Nanobody variants against phosphoribosylglycinamide formyltransferase

The target is phosphoribosylglycinamide formyltransferase from Bacteroidota.

Target sequence: MINIAIFASGGGSNSEIIIKHLPKLLQEKNTVAKVALILTNNANAGVLKIALANNIPTAILNLKDKTDDEVNETYFTFLKQHNITFIVLAGYLKKIPTAVINAYPQKIINIHPALLPAYGGAGMYGMHVHDAVVAANETQSGITIHFVDEVYDHGKIIFQATCLLEEGETGTSLAKKVLALEHENYSNVISYIISNFL

Starting nanobody, numbered sequentially rather than by an antibody scheme: QVQLVESGGGLVQPGGRLRLSCAASGFTFIGFFTQWYRQSPGTERELVAAITGGGDLTDYGDSVKGRFTISRDNAKTTVYLEMNSLKPEDTATYYCSAFSGSKTYWGRGTQVTVSS

Modelled complex:
């Protein structure tokens, strides 16, 4: 049994697709898996409503005014409680503690809405990415799925998919294109990783 | 347009070695998983080896584990299959494939024949 935690900070559209589609994809590959936990740092995150609607347990982290050891304990309490073996980041805005990364080697993946190594790093999330891509007059953008290491967006690349910028592209219109790529690809890629490499 | 071209097949004696190459073009190479499959006449294609876009994870079919090694050179847009300790049952057409997240692309194949 592969118990998957999804870490998210926001609305959770990727989380919803993963919850609904990933177990079916893995069953087709003879792998028994489930989304066992939705974890968030934001008590107001839209993903919590999605978790409730799908009967997925949730964890709301309170990280304010905690030492590194206390932060580590907070993560491990929920991860152990739900027997988590694989971690998927989907719009999670907090840095993953080194202790968690070391406990889940090659078991934590993220999706970034750009073609890394370009447009990665601290502060490069959400609309900031798309606005920067458009401002640079890039001809293409896309998504990158990668392993998580100690530095934001520096983990080894697993998969990329691209889209073209059209004349008159805005940050908003590009964001929609890139989000569609995320929805189309993330569950398939997660399924492939788990079934073929774990 | 995605293109995959296999090479390096041939005739080899049992216990021998071969290195297959798969040259790729027409896509963002690091962004795709790549695999080697093989097929003998009258059989279904079977997975031989798989590798992630960055090269960090590999997997192998049970019959080749320990004898074959998949690798990739993303600068050369090429995937390799090192085949050691070859056996007559390894005789097959070997196909390179690439998975785009939604579609699988195939090369034309290269023949490997293991015979004394």
């Amino acid at each position: 049994m592969i118990n998957i935690a999804i870490f998210a900070s926001g609305g959770g559209s990727n989380s919803e697709i993963i919850i609904k589609h990933l177990p079916k994809l893995l069953q087709e590959k003879n792998t028994v898996a489930k989304v066992a936990l939705i974890l968030t740092n934001n008590a107001n995150a839209g993903v919590l409503k999605i978790a409730l609607a799908n009967n997925i347990p949730t964890a709301i982290l309170n990280l304010k005014d905690k030492t590194d050891d206390e932060v580590n304990e907070t993560y491990f309490t929920f991860l152990k409680q739900h027997n988590i073996t694989f971690i998927v980041l989907a719009g999670y805005l907090k840095k993953i503690p080194t202790a968690v990364i070391n406990a889940y080697p090659q078991k934590i993946i993220n999706i970034h809405p750009a073609l890394l190594p370009a447009y990665g790093g601290a502060g490069m999330y959400g609309m900031h990415v798309h606005d920067a891509v458009v401002a640079a007059n890039e001809t293409q953008s896309g998504i990158t799925i990668h392993f998580v290491d100690e530095v934001y967006d520096h983990g080894k690349i697993i998969f990329q998919a691209t889209c073209l910028l059209e004349e008159g592209e805005t940050g908003t219109s590009l964001a929609k294109k890139v989000l569609a790529l995320e929805h189309e690809n993330y569950s398939n890629v997660i399924s492939y990783i788990i079934s073929n490499f774990l | 347009q995605v293109q995959l071209v296999e090479s390096g097949g041939g005739l080899v004696q049992p216990g021998g070695r071969l290195r297959l190459s798969c040259a790729a073009s027409g896509f963002t190479f690091i962004g795709f998983f790549t695999q080697w499959y093989r097929q003998s006449p009258g059989t279904e294609r079977e997975l031989v080896a798989a590798i992630t876009g960055g090269g960090d994870l590999t997997d192998y079919g049970d019959s080749v584990k320990g004898r074959f090694t998949i690798s990739r050179d993303n600068a050369k847009t090429t995937v390799y299959l090192e085949m050691n300790s070859l056996k007559p049952e390894d005789t097959a057409t070997y196909y390179c494939s690439a998975f785009s997240g939604s579609k699988t692309y195939w090369g034309r194949g290269t023949q490997v024949t293991v015979s004394s």

Every structure and binding effect described here is computed, not measured.

Variant Ser102Thr is predicted to be a better binder than the starting design. In CDR3, Ser102 only grazes target Glu184 and Asn185, whereas threonine rests against Glu184. The added methyl group probably improves the fit to this helix. The variant becomes the parent, the best design so far, on which further mutations are made.

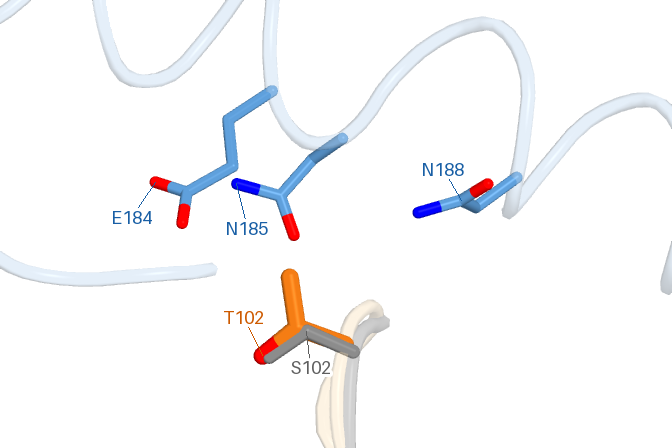
Ser102Thr, with the old side chain in gray, the new one in orange and target Glu184, Asn185 and Asn188 in blue. The close-ups each come from a single predicted structure, whose polar contacts are dashed; a bond that most other predictions lack is treated as absent in the text.

In the Thr52Lys variant, predicted binding is far weaker than in the parent. Thr52 in CDR2 lies against target Ile158 and Phe197. The variant has no reliably modelled complex, so its contacts are unknown, but a long, charged side chain plausibly suits this hydrophobic patch poorly. Thr52 stays.

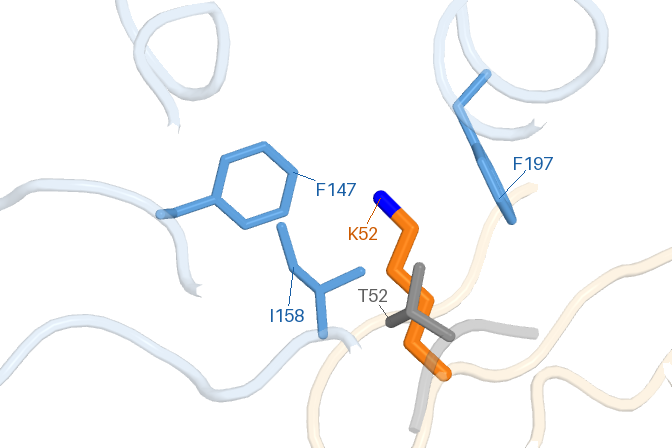
Thr52Lys with target Phe147, Ile158 and Phe197.

For variant Thr58Ile, computed affinity is similar to the parent's. Either residue at this CDR2 position only brushes target Phe197, so the extra hydrophobic surface seems to have little to engage. The mutation is not kept.

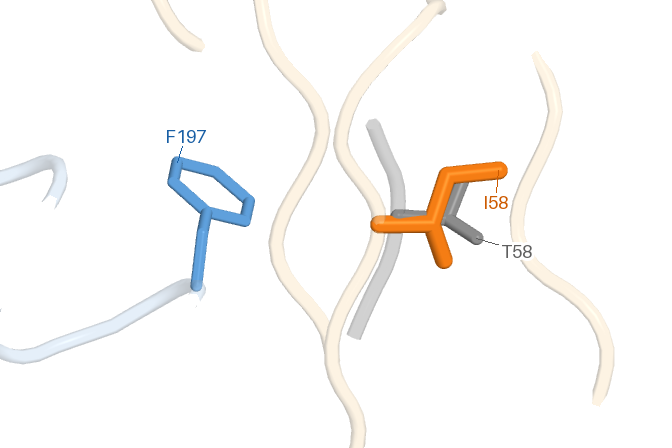
Thr58Ile with target Phe197.

With Asp59His, the predicted affinity improves. Asp59 in CDR2 contacts target Phe197, and histidine contacts both Phe197 and Asn196. A largely neutral ring is probably a better neighbor for phenylalanine than a carboxylate is. His59 joins the parent.

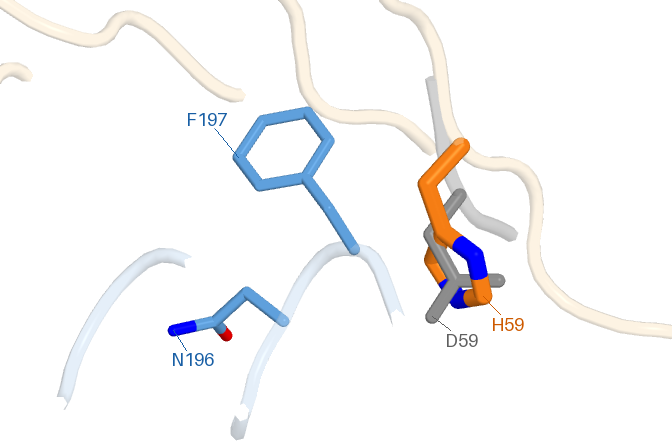
Asp59His with target Asn196 and Phe197.

The Gly54Ser variant is expected to bind worse than the parent. Gly54 in CDR2 makes a main-chain hydrogen bond with the backbone of target Ile157. Serine touches Ile157 and bonds to its backbone, but the pairing of the two main chains is lost, apparently a poor trade. Gly54 stays.

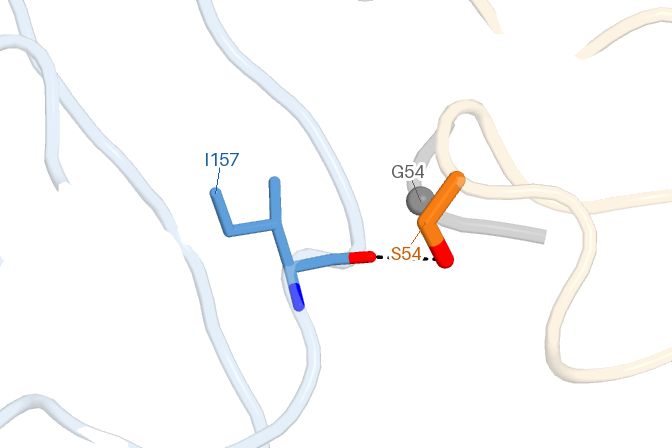
Gly54Ser with target Ile157.

The variant combining Ile30Arg, Phe33Pro and Thr34Met, all in CDR1, is modelled as an improved binder. Arg30 hydrogen-bonds to target Gln160, which Ile30 only skims. Pro33 keeps target Phe159 and Tyr192 from the broader hydrophobic patch that Phe33 covers, and Met34 lightly touches Tyr192, where Thr34 has no lasting contact. Elsewhere, binder Phe32 meets target Phe159, binder Tyr37 hydrogen-bonds to target Asn196, and binder Leu57 reaches target Gln106. The nanobody may be settling differently against the surface, though no single mutation can take the credit. All three are carried forward.

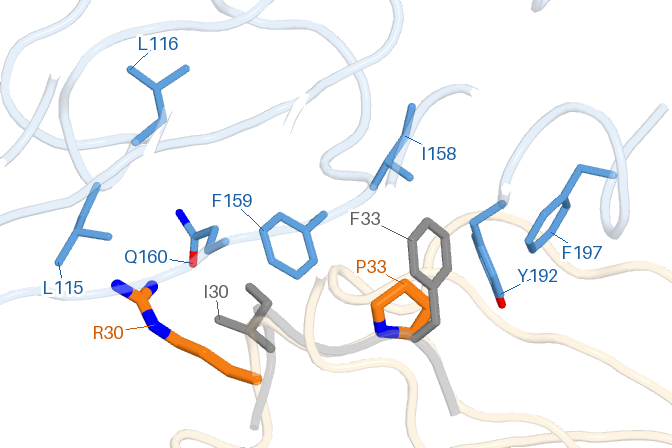
Phe33Pro and Ile30Arg with target residues including Phe159, Gln160 and Tyr192.

In the variant with Gly31Val and Thr52Ser, computed binding is weaker than in the parent. Val31 in CDR1 lacks glycine's backbone hydrogen bond to target Gln160, and Ser52 sits only loosely by target Ile158 and Phe197. Binder Gly53 and Gly54 also lose their backbone bonds to target Ile158 and Ile157. Valine's branching, serine's smaller surface or both could be loosening the pairing along this strand. Neither is kept.

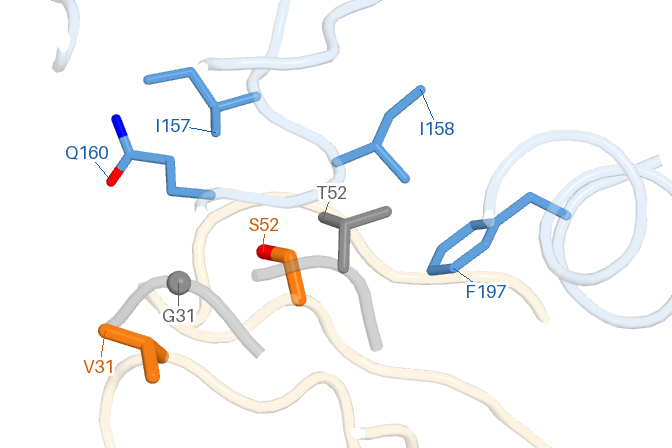
Thr52Ser and Gly31Val with target Ile157, Ile158, Gln160 and Phe197.

Variant Gly101Gln has a far lower predicted affinity than the parent. The backbone of Gly101 in CDR3 hydrogen-bonds to target Asn188, while glutamine makes only glancing contacts. The bond from binder Tyr37 to target Asn196 also disappears. A large side chain here probably keeps the loop from lying close to the helix. Gly101 stays.

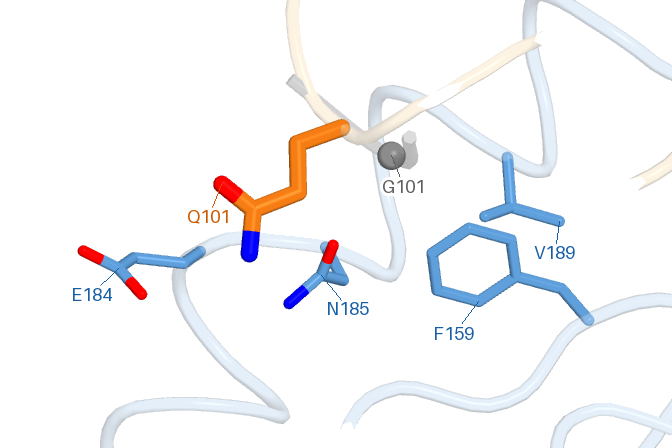
Gly101Gln with target Phe159, Glu184, Asn185 and Val189.

For the Pro33Thr variant, the modelled affinity declines sharply. Threonine keeps target Tyr192, reaches Phe197 and hydrogen-bonds to the Ile158 backbone, but gives up proline's contact with Phe159. Binder Phe32, Tyr37 and Leu57 also lose the contacts that arrive with the triple CDR1 mutation. This suggests that rigid proline supports a wider arrangement worth more than the new hydrogen bond. Pro33 stays.

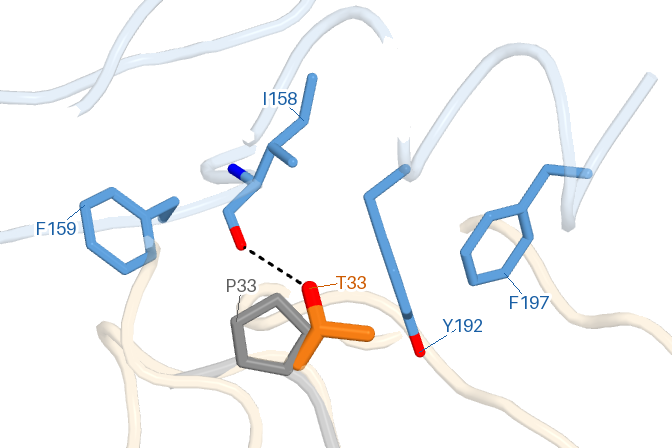
Pro33Thr with target Ile158, Phe159, Tyr192 and Phe197.

The variant combining Gln35Leu, Ser100Ile and Thr102His is predicted to be a severely compromised binder. In the parent, Gln35 in CDR1 hydrogen-bonds to target Tyr192, Ser100 in CDR3 grazes target Phe159 and Asn185, and Thr102 rests on target Glu184. Leucine's side chain cannot make that bond, and the other two mutations add bulk. The variant cannot be placed reliably on the target, so the cause remains open. All three are dropped.

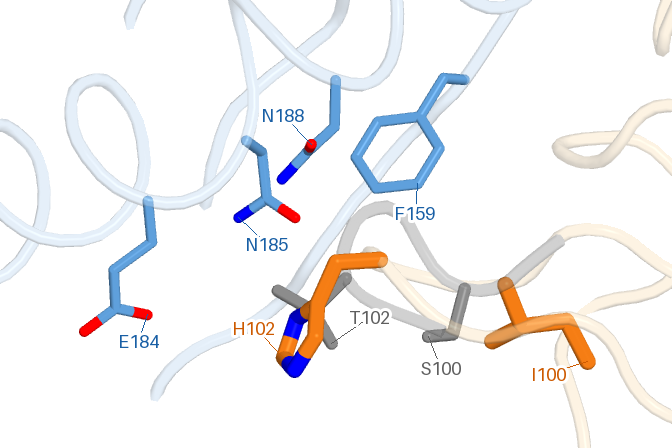
Thr102His and Ser100Ile with target Phe159, Glu184, Asn185 and Asn188.

In the variant with Gly31Met and Thr52Ile, predicted binding is stronger than in the parent. Met31 preserves the backbone bond to target Gln160 and adds packing against Gln160 and Thr162. Ile52 keeps target Ile158 and Phe197 and also reaches Lys156. Unbranched methionine may disturb the backbone less than valine, and isoleucine may fill the hydrophobic patch better than threonine, serine or lysine. Their separate contributions are unknown, and both join the parent.

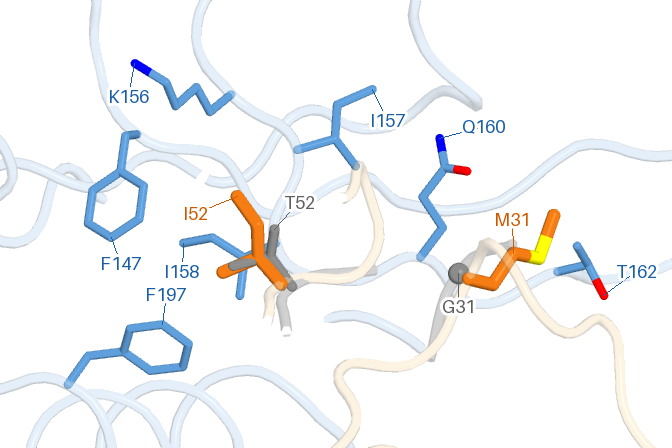
Thr52Ile and Gly31Met with target residues including Lys156, Ile158, Gln160, Thr162 and Phe197.

For the variant with Gly54Ser and Thr102Lys, computed affinity is similar to the parent's. This time Ser54 keeps the main-chain pairing with target Ile157 while adding its own contacts, and binder Gly53 also bonds to that residue. Lys102 loses threonine's packing on target Glu184 and only brushes Asn185 and Asn188. A gain and a loss may cancel, or both may be minor. The parent is unchanged.

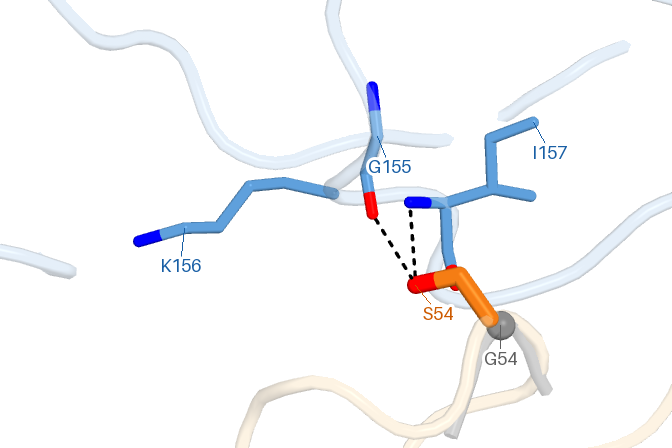
Gly54Ser with target Gly155, Lys156 and Ile157.

With Phe99Ile, the predicted affinity falls steeply. Phe99 in CDR3 spans Asn188, Val189 and Tyr192 on the target helix, whereas isoleucine reaches only Tyr192. Binder Met31 loses target Thr162 and binder Thr102 loses target Glu184, although binder Thr28 and Phe29 gain contacts. The broad aromatic ring appears to be needed to cover the helix. Phe99 stays.

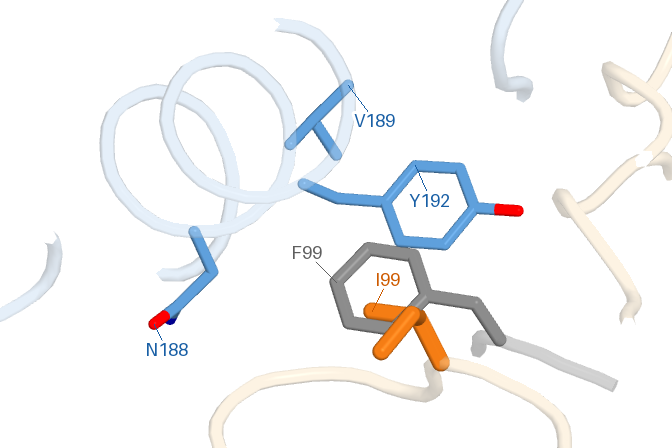
Phe99Ile with target Asn188, Val189 and Tyr192.

The Gly53Glu variant is expected to bind worse than the parent. Gly53 in CDR2 pairs with the backbone of target Ile158. Glutamate instead lies against target Ile157 and Gln160, and binder Gly54 loses its backbone pairing too. A new backbone bond from binder Asp56 to target Lys156 does not appear to compensate, suggesting that this turn depends on glycine's small size or flexibility. Gly53 stays.

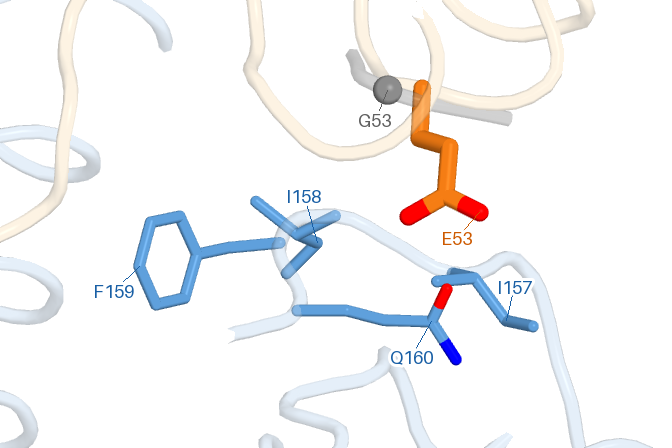
Gly53Glu with target Ile157, Ile158, Phe159 and Gln160.

Variant Phe99Gly is modelled as a much poorer binder than the parent. Without the ring, its packing across the helix shrinks to a faint touch on target Tyr192. Binder Ser100 picks up target Val189 and Tyr192, but binder Gly101 loses its bond to target Asn188. As with isoleucine, a smaller residue seems unable to anchor CDR3. The mutation is dropped.

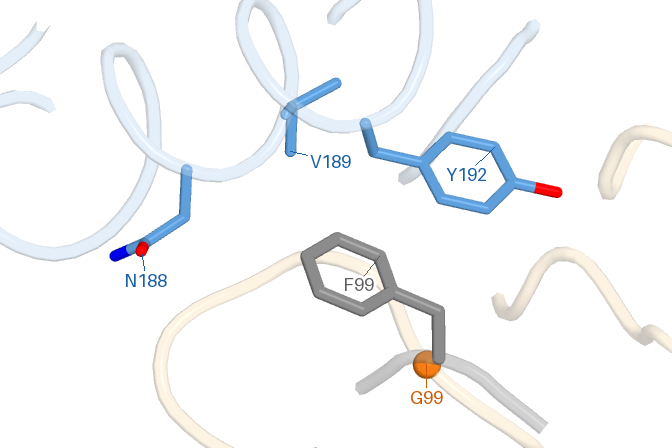
Phe99Gly with target Asn188, Val189 and Tyr192.

In the Gly101His variant, computed binding is weaker than in the parent. Histidine forfeits glycine's backbone bond to target Asn188 and finds no lasting contact of its own, though binder Phe99 gains target Phe159 and binder Thr102 gains target Asn185. Like glutamine, it points to a position that works through its backbone. Gly101 stays.

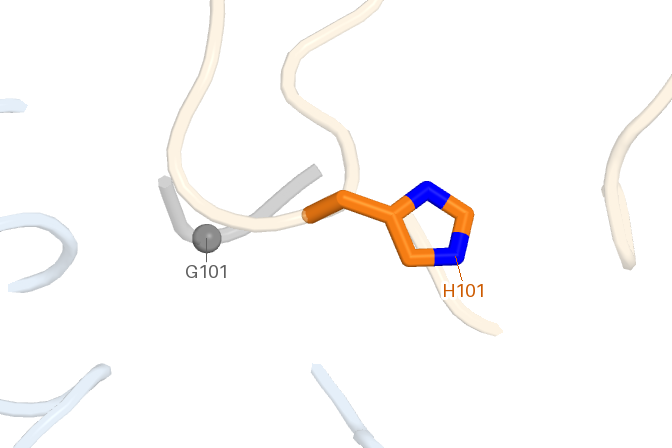
Gly101His, with the old binder overlaid on the new pose and no target residue near enough to draw.

Variant Leu57Ile has a higher predicted affinity than the parent. Both isomers at this CDR2 position contact target Gln106 and Phe147, but isoleucine exchanges target Phe197 for Lys156. Next to it, binder Asp56 gains a salt bridge with that lysine. The shifted branch may help bring the two charges together. Ile57 is kept.

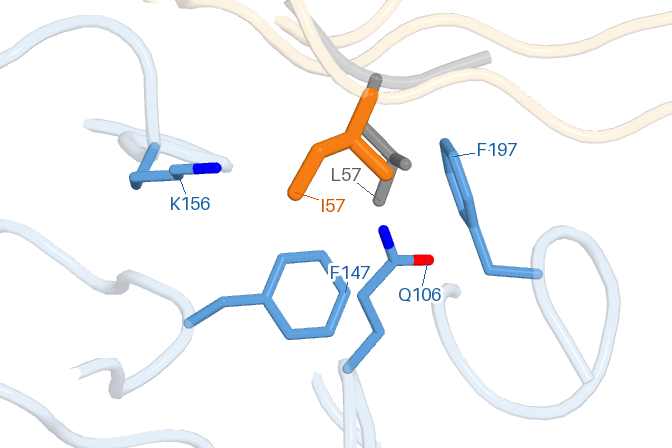
Leu57Ile with target Gln106, Phe147, Lys156 and Phe197.

This last variant is the best overall and is predicted to bind far better than the starting design. It carries Ile30Arg, Gly31Met, Phe33Pro, Thr34Met, Thr52Ile, Leu57Ile, Asp59His and Ser102Thr.

Final sequence: QVQLVESGGGLVQPGGRLRLSCAASGFTFRMFPMQWYRQSPGTERELVAAIIGGGDITHYGDSVKGRFTISRDNAKTTVYLEMNSLKPEDTATYYCSAFSGTKTYWGRGTQVTVSS

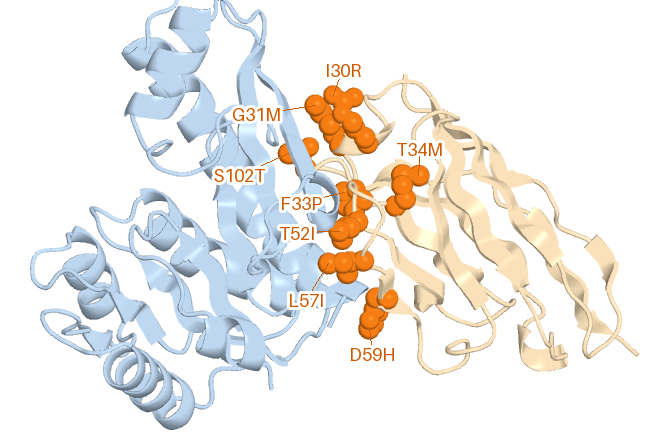
The final complex, with the target in pale blue, the binder in pale orange and side chains that differ from the start as orange spheres.

The predictions favor a binder that pairs its backbone with target Ile157, Ile158 and Gln160, through binder positions 54, 53 and 31. Glycine suits 53 and is the safer choice at 54, while methionine at 31 adds packing without breaking the pairing. Nearby, they favor isoleucine at binder 52 and 57 for the largely hydrophobic surface around target Phe147, Ile158 and Phe197, an acidic residue at binder 56 facing target Lys156, and histidine at binder 59 against target Asn196 and Phe197.

Along the target helix, the predictions favor an aromatic ring at binder 99, glycine at 101 and threonine at 102. Binder Pro33 sits against target Phe159 and Tyr192, while binder Gln35 and Tyr37 supply hydrogen bonds to target Tyr192 and Asn196. The changes to avoid in the binder are lysine at 52, threonine at 33, smaller residues at 99, large side chains at 53 or 101, and new contacts that come at the cost of the existing backbone hydrogen bonds.